The starting design was a 63-residue minibinder whose two helices lay against a largely helical surface of Sigma-24, a protein from an unclassified Variovorax. The structures here were all modelled, so every effect on binding should be read as a prediction rather than a measurement.

The target sequence, which may be a single domain of the protein: MTDRTLRFETAALPHLPAAYNLARWLLRDDREAEDAVQEAYLRAFRFYDALRGESVRPWLLGIVRNACYDCMRQHRHLADQVEFDELRDSQVDTAGISALPQDGGDPAALWEQRSRGRRVNAAIEALAPAFREVIVLRELEGMPYEDIARVAGIPVGTVMSRLSRARALLRDALREEAPAAKQERERDANA

The starting binder: MEDILELLRERQKIIYKLMEERIEKELQKVGGSDGESFFRRIFEKLIKRYKKLRKRVEKRFFD

Predicted structure:
Amino acid sequence: MTDRTLRFETAALPHLPAAYNLARWLLRDDREAEDAVQEAYLRAFRFYDALRGESVRPWLLGIVRNACYDCMRQHRHLADQVEFDELRDSQVDTAGISALPQDGGDPAALWEQRSRGRRVNAAIEALAPAFREVIVLRELEGMPYEDIARVAGIPVGTVMSRLSRARALLRDALREEAPAAKQERERDANA
Amino acid sequence: MEDILELLRERQKIIYKLMEERIEKELQKVGGSDGESFFRRIFEKLIKRYKKLRKRVEKRFFD
Repeated sequence: MTDRTLRFETAALPHLPAAYNLARWLLRDDREAEDAVQEAYLRAFRFYDALRGESVRPWLLGIVRNACYDCMRQHRHLADQVEFDELRDSQVDTAGISALPQDGGDPAALWEQRSRGRRVNAAIEALAPAFREVIVLRELEGMPYEDIARVAGIPVGTVMSRLSRARALLRDALREEAPAAKQERERDANA
Repeated sequence: MEDILELLRERQKIIYKLMEERIEKELQKVGGSDGESFFRRIFEKLIKRYKKLRKRVEKRFFD
């Protein structure tokens, strides 16, 4: 057992949740995200000695991002492949999860919260990957602009302009959701 | 928009906290393994746990 291996594990493993989260948002497929993260961590382990005084998180997430884009490129070549049964993930074990907040509030408010959550998920997933990644890194992971620039391999100014455009696209999608959701709710109530 | 993004952050914080506890436990076990053995055993476990946690949290938040 080498000290190098322990240093890498200690430095990189805490970022696994963020790595998988980014991959899941980019690839929108659990299996592909798992494969991309595994590949990224193997690459990171091989090149860890080359990391000199740099922050591990943006370096590692950059490798994850690149693995995700490799996967996307391969998928475009394989886009007309036949759907197979292992993409059905309807089986869920509930073992080991602690209690989440219970539903005890106003039923209309809870319905509205759940509907908004699904629409935000859909709106983010509908963004092109370049916009989606900066939203995920900035708005969900709280990453500083300079670190996002390093992850994506782009200038900080480009990060800022992409975030501005990505936020505008989200705002427009959620604005349509709000009026349409009220109209659909009223029509459903009338029907 | 900001209140809706905060909902996603809250969901993510729950998953991350539970994963941090599991990652710390696995790190205590790993001293003595080679790097490739570590990646095969530990990554599969942690990724499977993350996927299960995310699905359960999403069910309670969105379904």

On the binder's first helix, Ile4 and Leu8 rested on a hydrophobic patch around the target's Val120, while Gln12 and Tyr16 hydrogen-bonded to the target's Glu141. The second helix laid Phe39, Phe43, Leu46, Ile47 and Tyr50 along a surface that included the target's Phe8, Leu16, Tyr20 and Tyr41. Each mutant was made from, and compared with, the best design so far, called the template.

With asparagine in place of the binder's Leu18, predicted binding was essentially unchanged. Neither side chain kept up any contact with the target from this spot on the first helix, which probably explains why a polar amide served as well as a hydrocarbon. The mutation was not kept.

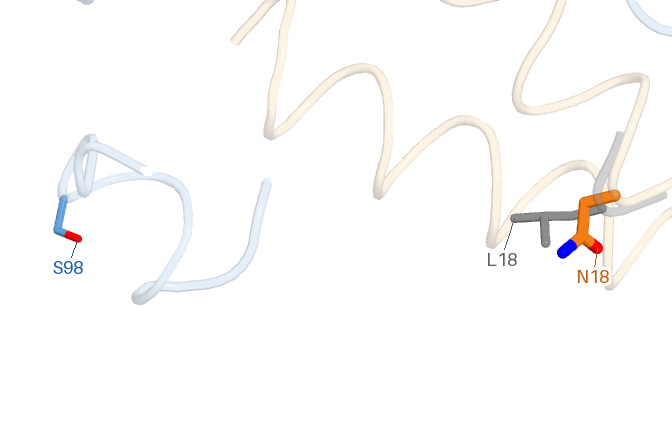
Asparagine (orange) in place of the binder's Leu18 (gray), with the target's Ser98 in blue. Throughout, dashed lines are the polar contacts of just the one model drawn; the description keeps to bonds found in a majority of the models.

Valine in place of Ile14, also on the first helix, was expected to make little difference to binding. Isoleucine had only grazed the target's Leu100, and valine, one carbon smaller, had no lasting contact. There seems to have been little to lose, and the template stayed as it was.

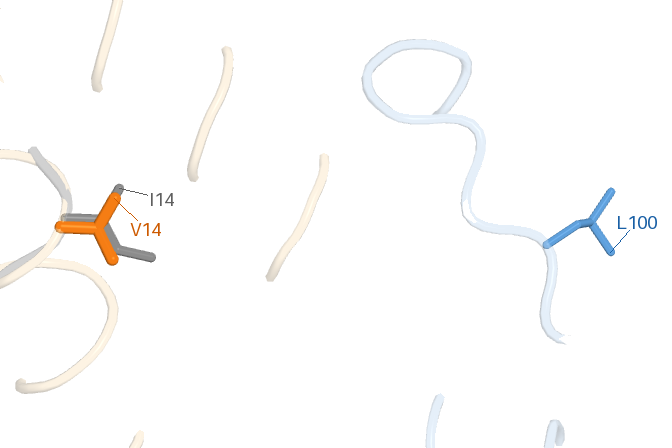
Valine in place of the binder's Ile14, shown with the target's Leu100.

The mutant with lysine in place of Arg60 was predicted to bind about as well as the template. Near the end of the second helix, arginine had leaned on the target's Leu100. Lysine kept the positive charge but gave up that contact, and the binder shifted on the target. The contact appeared dispensable, but with nothing gained, arginine stayed.

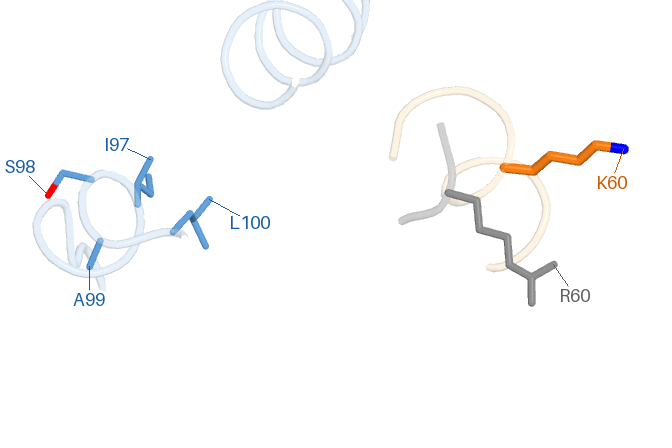
Lysine in place of the binder's Arg60, with the target's Ile97 through Leu100.

Tyrosine in place of Ile4 was predicted to improve binding. Early in the first helix, isoleucine had nestled against the target's Arg116, Val120 and Leu174. Tyrosine retained these neighbors and also reached the target's Arg119, lying against it and forming a hydrogen bond. A ring tipped with a hydroxyl plausibly suits a hydrophobic patch bordered by arginines. Although the binder's Arg9 and Leu46 lost some packing, this mutant became the template.

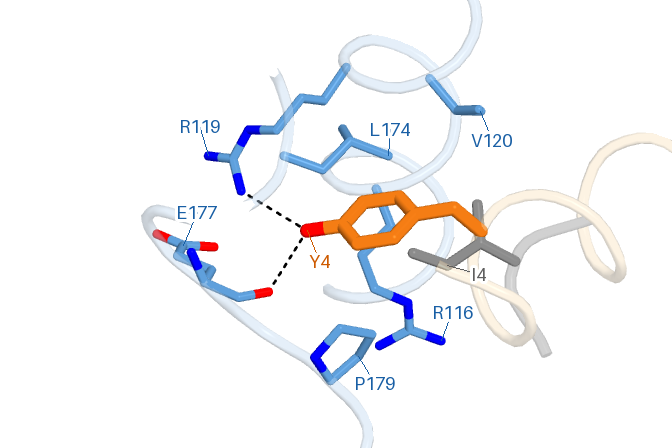
Tyrosine in place of the binder's Ile4, with target residues including Arg116, Arg119, Val120 and Leu174.

Putting tyrosine in place of Lys59 left expected binding about level, and the mutation was set aside. The lysine, late in the second helix, had brushed the target's Asp93, and the ring found no stable partner. Elsewhere, the binder's Val30 met the target's Leu6, while the hydrogen bond from the binder's Tyr50 to the target's Asn21 disappeared.

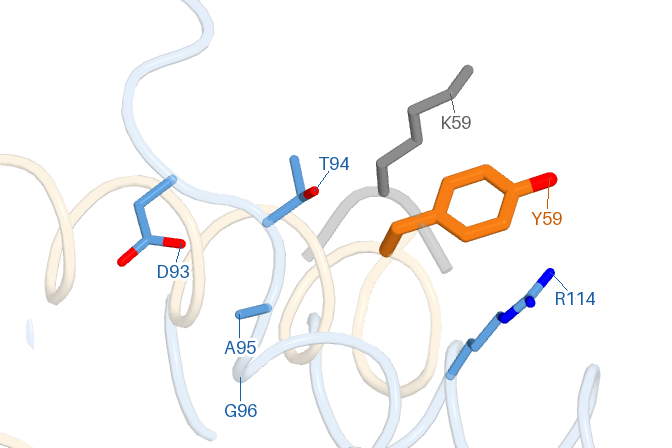
Tyrosine in place of the binder's Lys59, with the target's Asp93 through Gly96 and Arg114.

The mutant with valine in place of Tyr50 was expected to be a much weaker binder. From the second helix, tyrosine had covered the target's Pro17 and Tyr20 and hydrogen-bonded to its Asn21. Valine reached only Tyr20, and the binder's Ile23, Leu27 and Ile47 lost packing too, though Phe39 gained some. Since the previous mutant had shed the same hydrogen bond at no apparent cost, the missing ring is the likelier cause, perhaps along with valine's poor fit in helices. Tyr50 was retained.

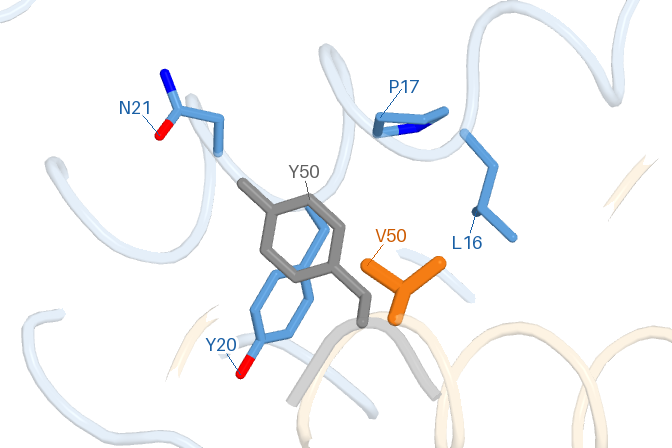
Valine in place of the binder's Tyr50, with the target's Leu16, Pro17, Tyr20 and Asn21.

Leucine in place of Asp3 was predicted to impair binding and was dropped. The aspartate had paired with the target's Arg116 in the starting design, but it had no persistent partner in the current template, and leucine found none either. Far along the chain, the binder's Asp63 lost a backbone hydrogen bond to the target's Arg114. Local contacts do not explain the result, although aspartate often stabilizes the beginning of a helix and may have done so here.

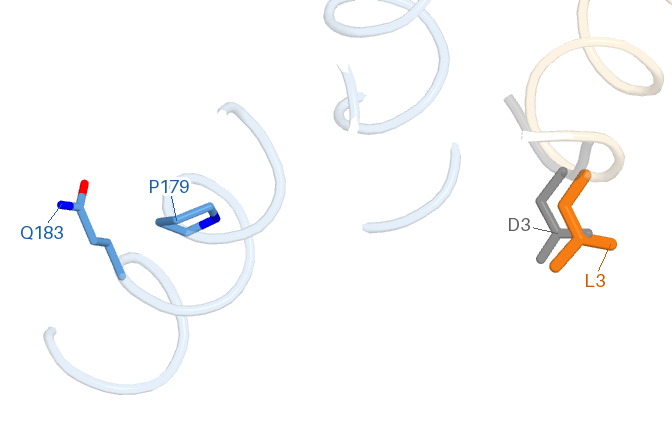
Leucine in place of the binder's Asp3, shown with the target's Pro179 and Gln183.

With tyrosine in place of Phe43, the design was expected to be a weaker binder. This second-helix phenylalanine had sat among the target's Leu16, Val37, Gln38 and Tyr41. Tyrosine hydrogen-bonded to the target's backbone at Glu34 and Gln38, and traded packing against Tyr41 for packing against Glu34. The new bonds may not have repaid the cost of burying a hydroxyl and leaving an aromatic neighbor. The template was unchanged.

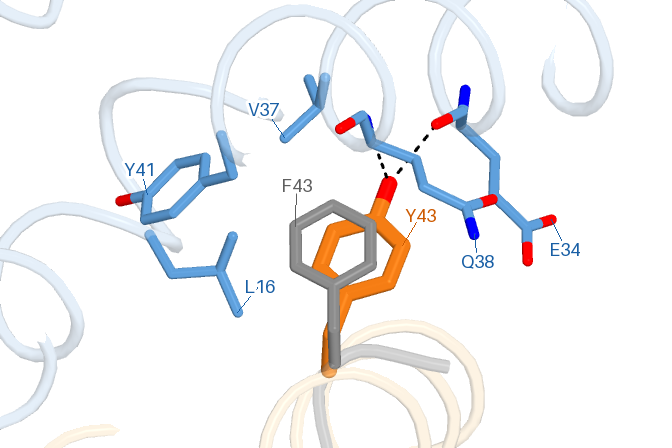
Tyrosine in place of the binder's Phe43, with the target's Leu16, Glu34, Val37, Gln38 and Tyr41.

Asparagine in place of Arg60 had no appreciable effect on predicted binding and was not adopted. In this template the arginine no longer engaged the target, and neither did its replacement. The bond between the binder's Asp63 and the target's Arg114 vanished again, which makes that loss a doubtful explanation for the Asp3 result.

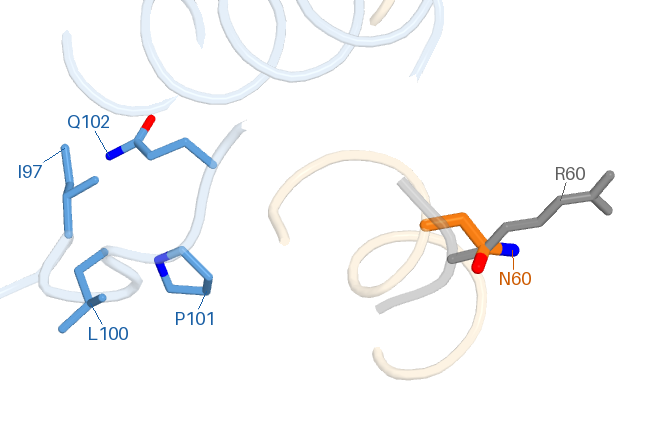
Asparagine in place of the binder's Arg60, with the target's Ile97, Leu100, Pro101 and Gln102.

The mutant with glutamine in place of Asp34 was expected to be a stronger binder. In the loop between the helices, aspartate had made glancing contact with the target's Met1, whereas glutamine skimmed its Thr5 and Glu9. Nearby, the binder's Glu36 settled against the target's Phe45. Removing a negative charge near the target's Glu9 may have helped, though such light contacts leave the reason uncertain. Gln34 joined Tyr4 in the template.

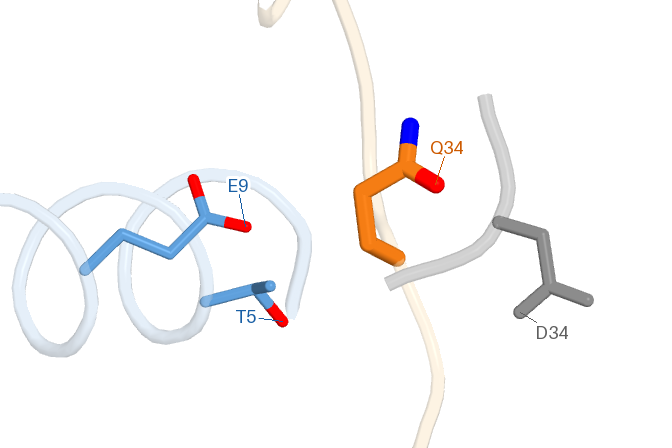
Glutamine in place of the binder's Asp34, shown with the target's Thr5 and Glu9.

Leucine in place of Ile47 was predicted to impair binding severely, so isoleucine stayed. From the middle of the second helix, both isomers met the target's Leu16, Tyr20 and Glu34, and the only contact lost lay between the binder's Leu27 and the target's Thr10. That hardly accounts for so large an effect. The site may be sensitive to exactly where the side chain branches.

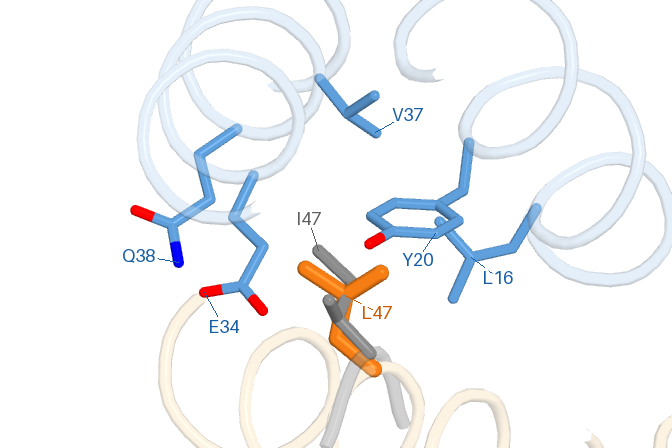
Leucine in place of the binder's Ile47, with the target's Leu16, Tyr20, Glu34, Val37 and Gln38.

Lysine in place of Tyr16 gave what was expected to be a weaker binder. The first-helix tyrosine had spread across the target's Pro17, Ala18, Asn21 and Glu141, hydrogen-bonding to the glutamate. Lysine formed a salt bridge with that glutamate but otherwise held only Pro17. The binder's Gln12 also rearranged, exchanging hydrogen bonds with the target's Asn21 and Leu140 backbone for a bond to its Pro17 backbone. A charge pair apparently could not replace the broad ring and the network beside it, and the mutation was discarded.

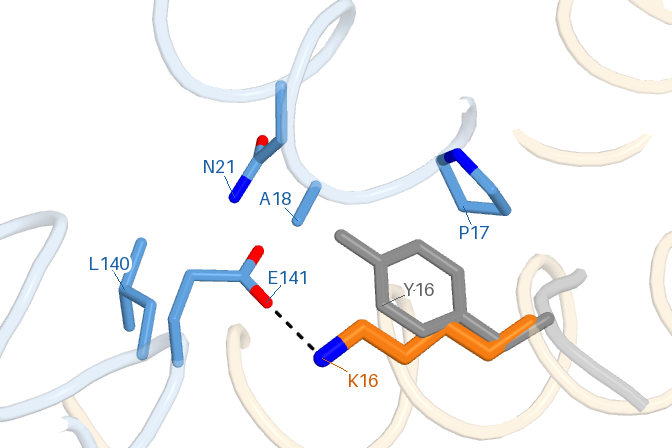
Lysine in place of the binder's Tyr16, with the target's Pro17, Ala18, Asn21, Leu140 and Glu141.

With isoleucine in place of Phe61, binding was predicted to be greatly impaired. At the end of the second helix, old and new side chains alike only grazed the target's Gln113, while the distant contact between the binder's Glu36 and the target's Phe45 was lost. The interface offers no clear explanation, and the ring may instead have supported the binder's own fold. The template kept its phenylalanine.

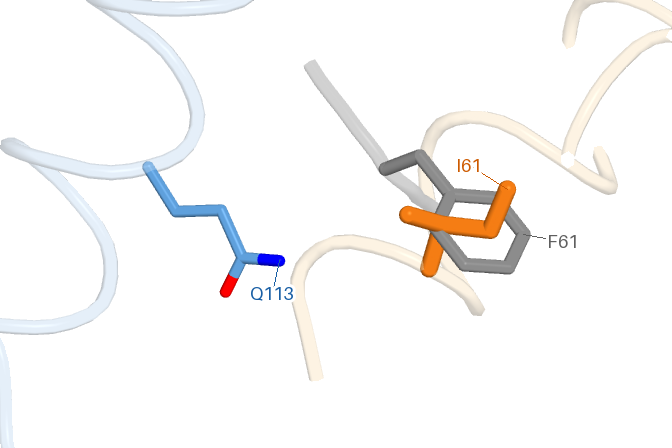
Isoleucine in place of the binder's Phe61, shown with the target's Gln113.

Leucine in place of Phe43 was predicted to improve binding. It met the target's Leu16, Gln38 and Tyr41, just as phenylalanine did in the current template, and one turn away the binder's Phe39 gained contact with the target's Leu42. Taken with the earlier tyrosine mutant, this suggests a site suited to a compact nonpolar side chain, which may let neighboring residues settle closer. Leu43 was carried forward.

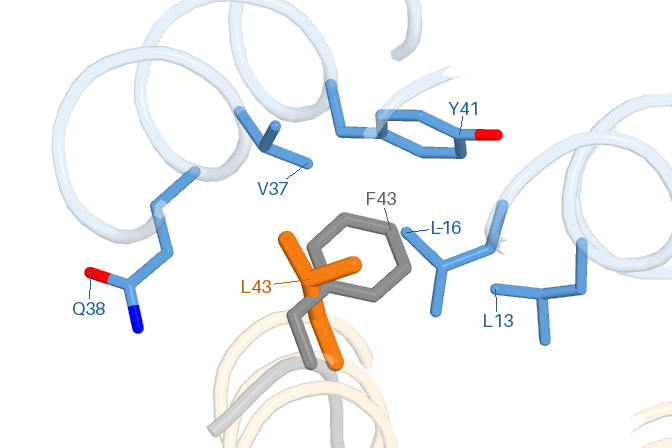
Leucine in place of the binder's Phe43, with the target's Leu13, Leu16, Val37, Gln38 and Tyr41.

The mutant with tyrosine in place of Phe61 was expected to bind much like the template, which it did not replace. Tyrosine pressed more fully against the target's Gln113. The binder's Glu36 gained contact with the target's Arg46, while the binder's Tyr16 let go of the target's Ala18. Given how isoleucine had fared, an aromatic ring seemed to matter at position 61, with or without a hydroxyl.

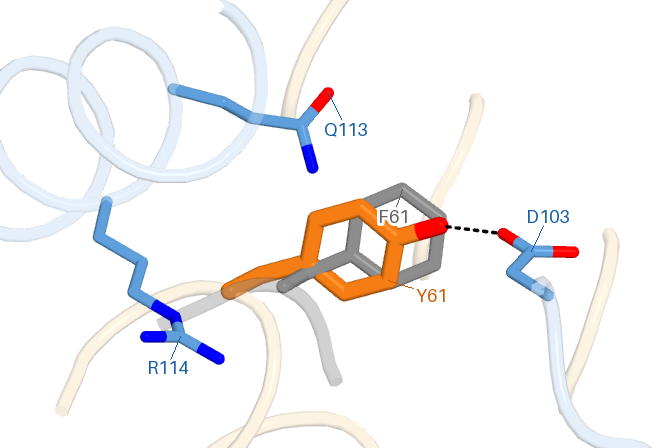
Tyrosine in place of the binder's Phe61, with the target's Asp103, Gln113 and Arg114.

With glutamine in place of Phe39, the design was expected to be a far weaker binder. Early in the second helix, phenylalanine had filled a mostly hydrophobic pocket lined by the target's Phe8, Glu9, Leu13, Tyr41, Leu42 and Phe45. Glutamine held on to none of it, and the binder shifted. Even the first helix was affected: Glu2 lost its salt bridge to the target's Arg167, and Tyr4 lost its packing with the target's Arg116 and hydrogen bond to Arg119. The ring probably anchored the whole arrangement, and it was retained.

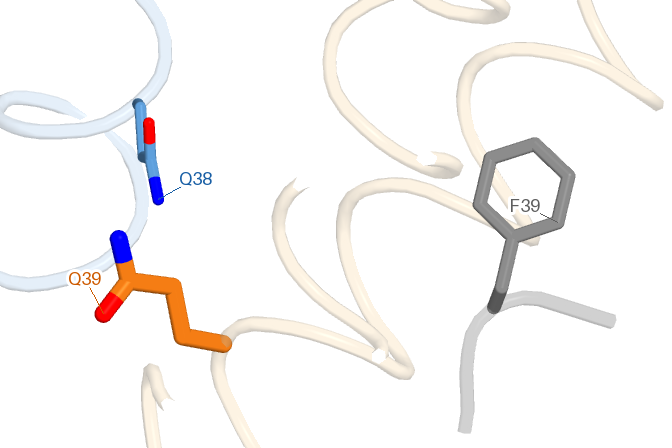
Glutamine in place of the binder's Phe39, with the old binder laid onto the new pose and the target's Gln38 drawn.

The best design overall carried tyrosine in place of Ile4, glutamine in place of Asp34 and leucine in place of Phe43. It was expected to be a much stronger binder than the starting design, and its interface was modelled with confidence.

Its sequence: MEDYLELLRERQKIIYKLMEERIEKELQKVGGSQGESFFRRILEKLIKRYKKLRKRVEKRFFD

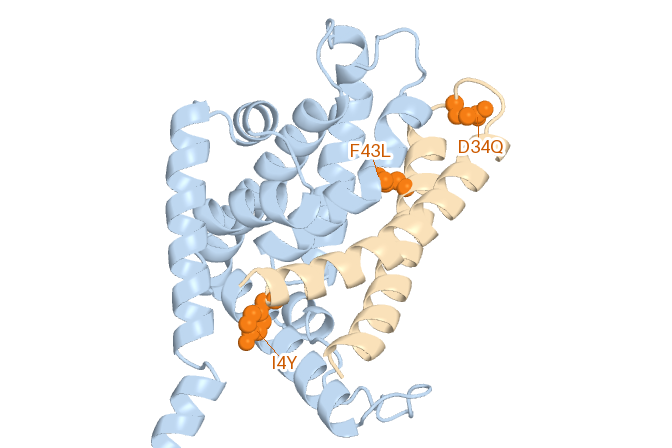
The final complex, with the target in pale blue, the binder in pale orange and the side chains of the binder's Tyr4, Gln34 and Leu43 as orange spheres.

Against this target, the predictions favored a closely fitted nonpolar face on the binder's second helix. That meant phenylalanine at 39 for the hydrophobic pocket, the smaller leucine at 43, isoleucine at 47, and a tyrosine ring at 50 over the target's Pro17 and Tyr20. On the first helix they favored tyrosines that both packed and hydrogen-bonded, at 4 beside the target's Val120 and Arg119, and at 16 between its Pro17 and Glu141. For less evident reasons, they also preferred neutral glutamine at binder position 34, aspartate at 3 and an aromatic ring at 61. The mutations tried at 14, 18, 59 and 60 mattered little.

The changes to avoid, by these predictions, were polar groups at binder positions 39 and 43, a small side chain at 50, and trading the ring at 16 for a charge. Even swaps that looked mild, leucine at 47 and isoleucine at 61, carried a large predicted cost in binding.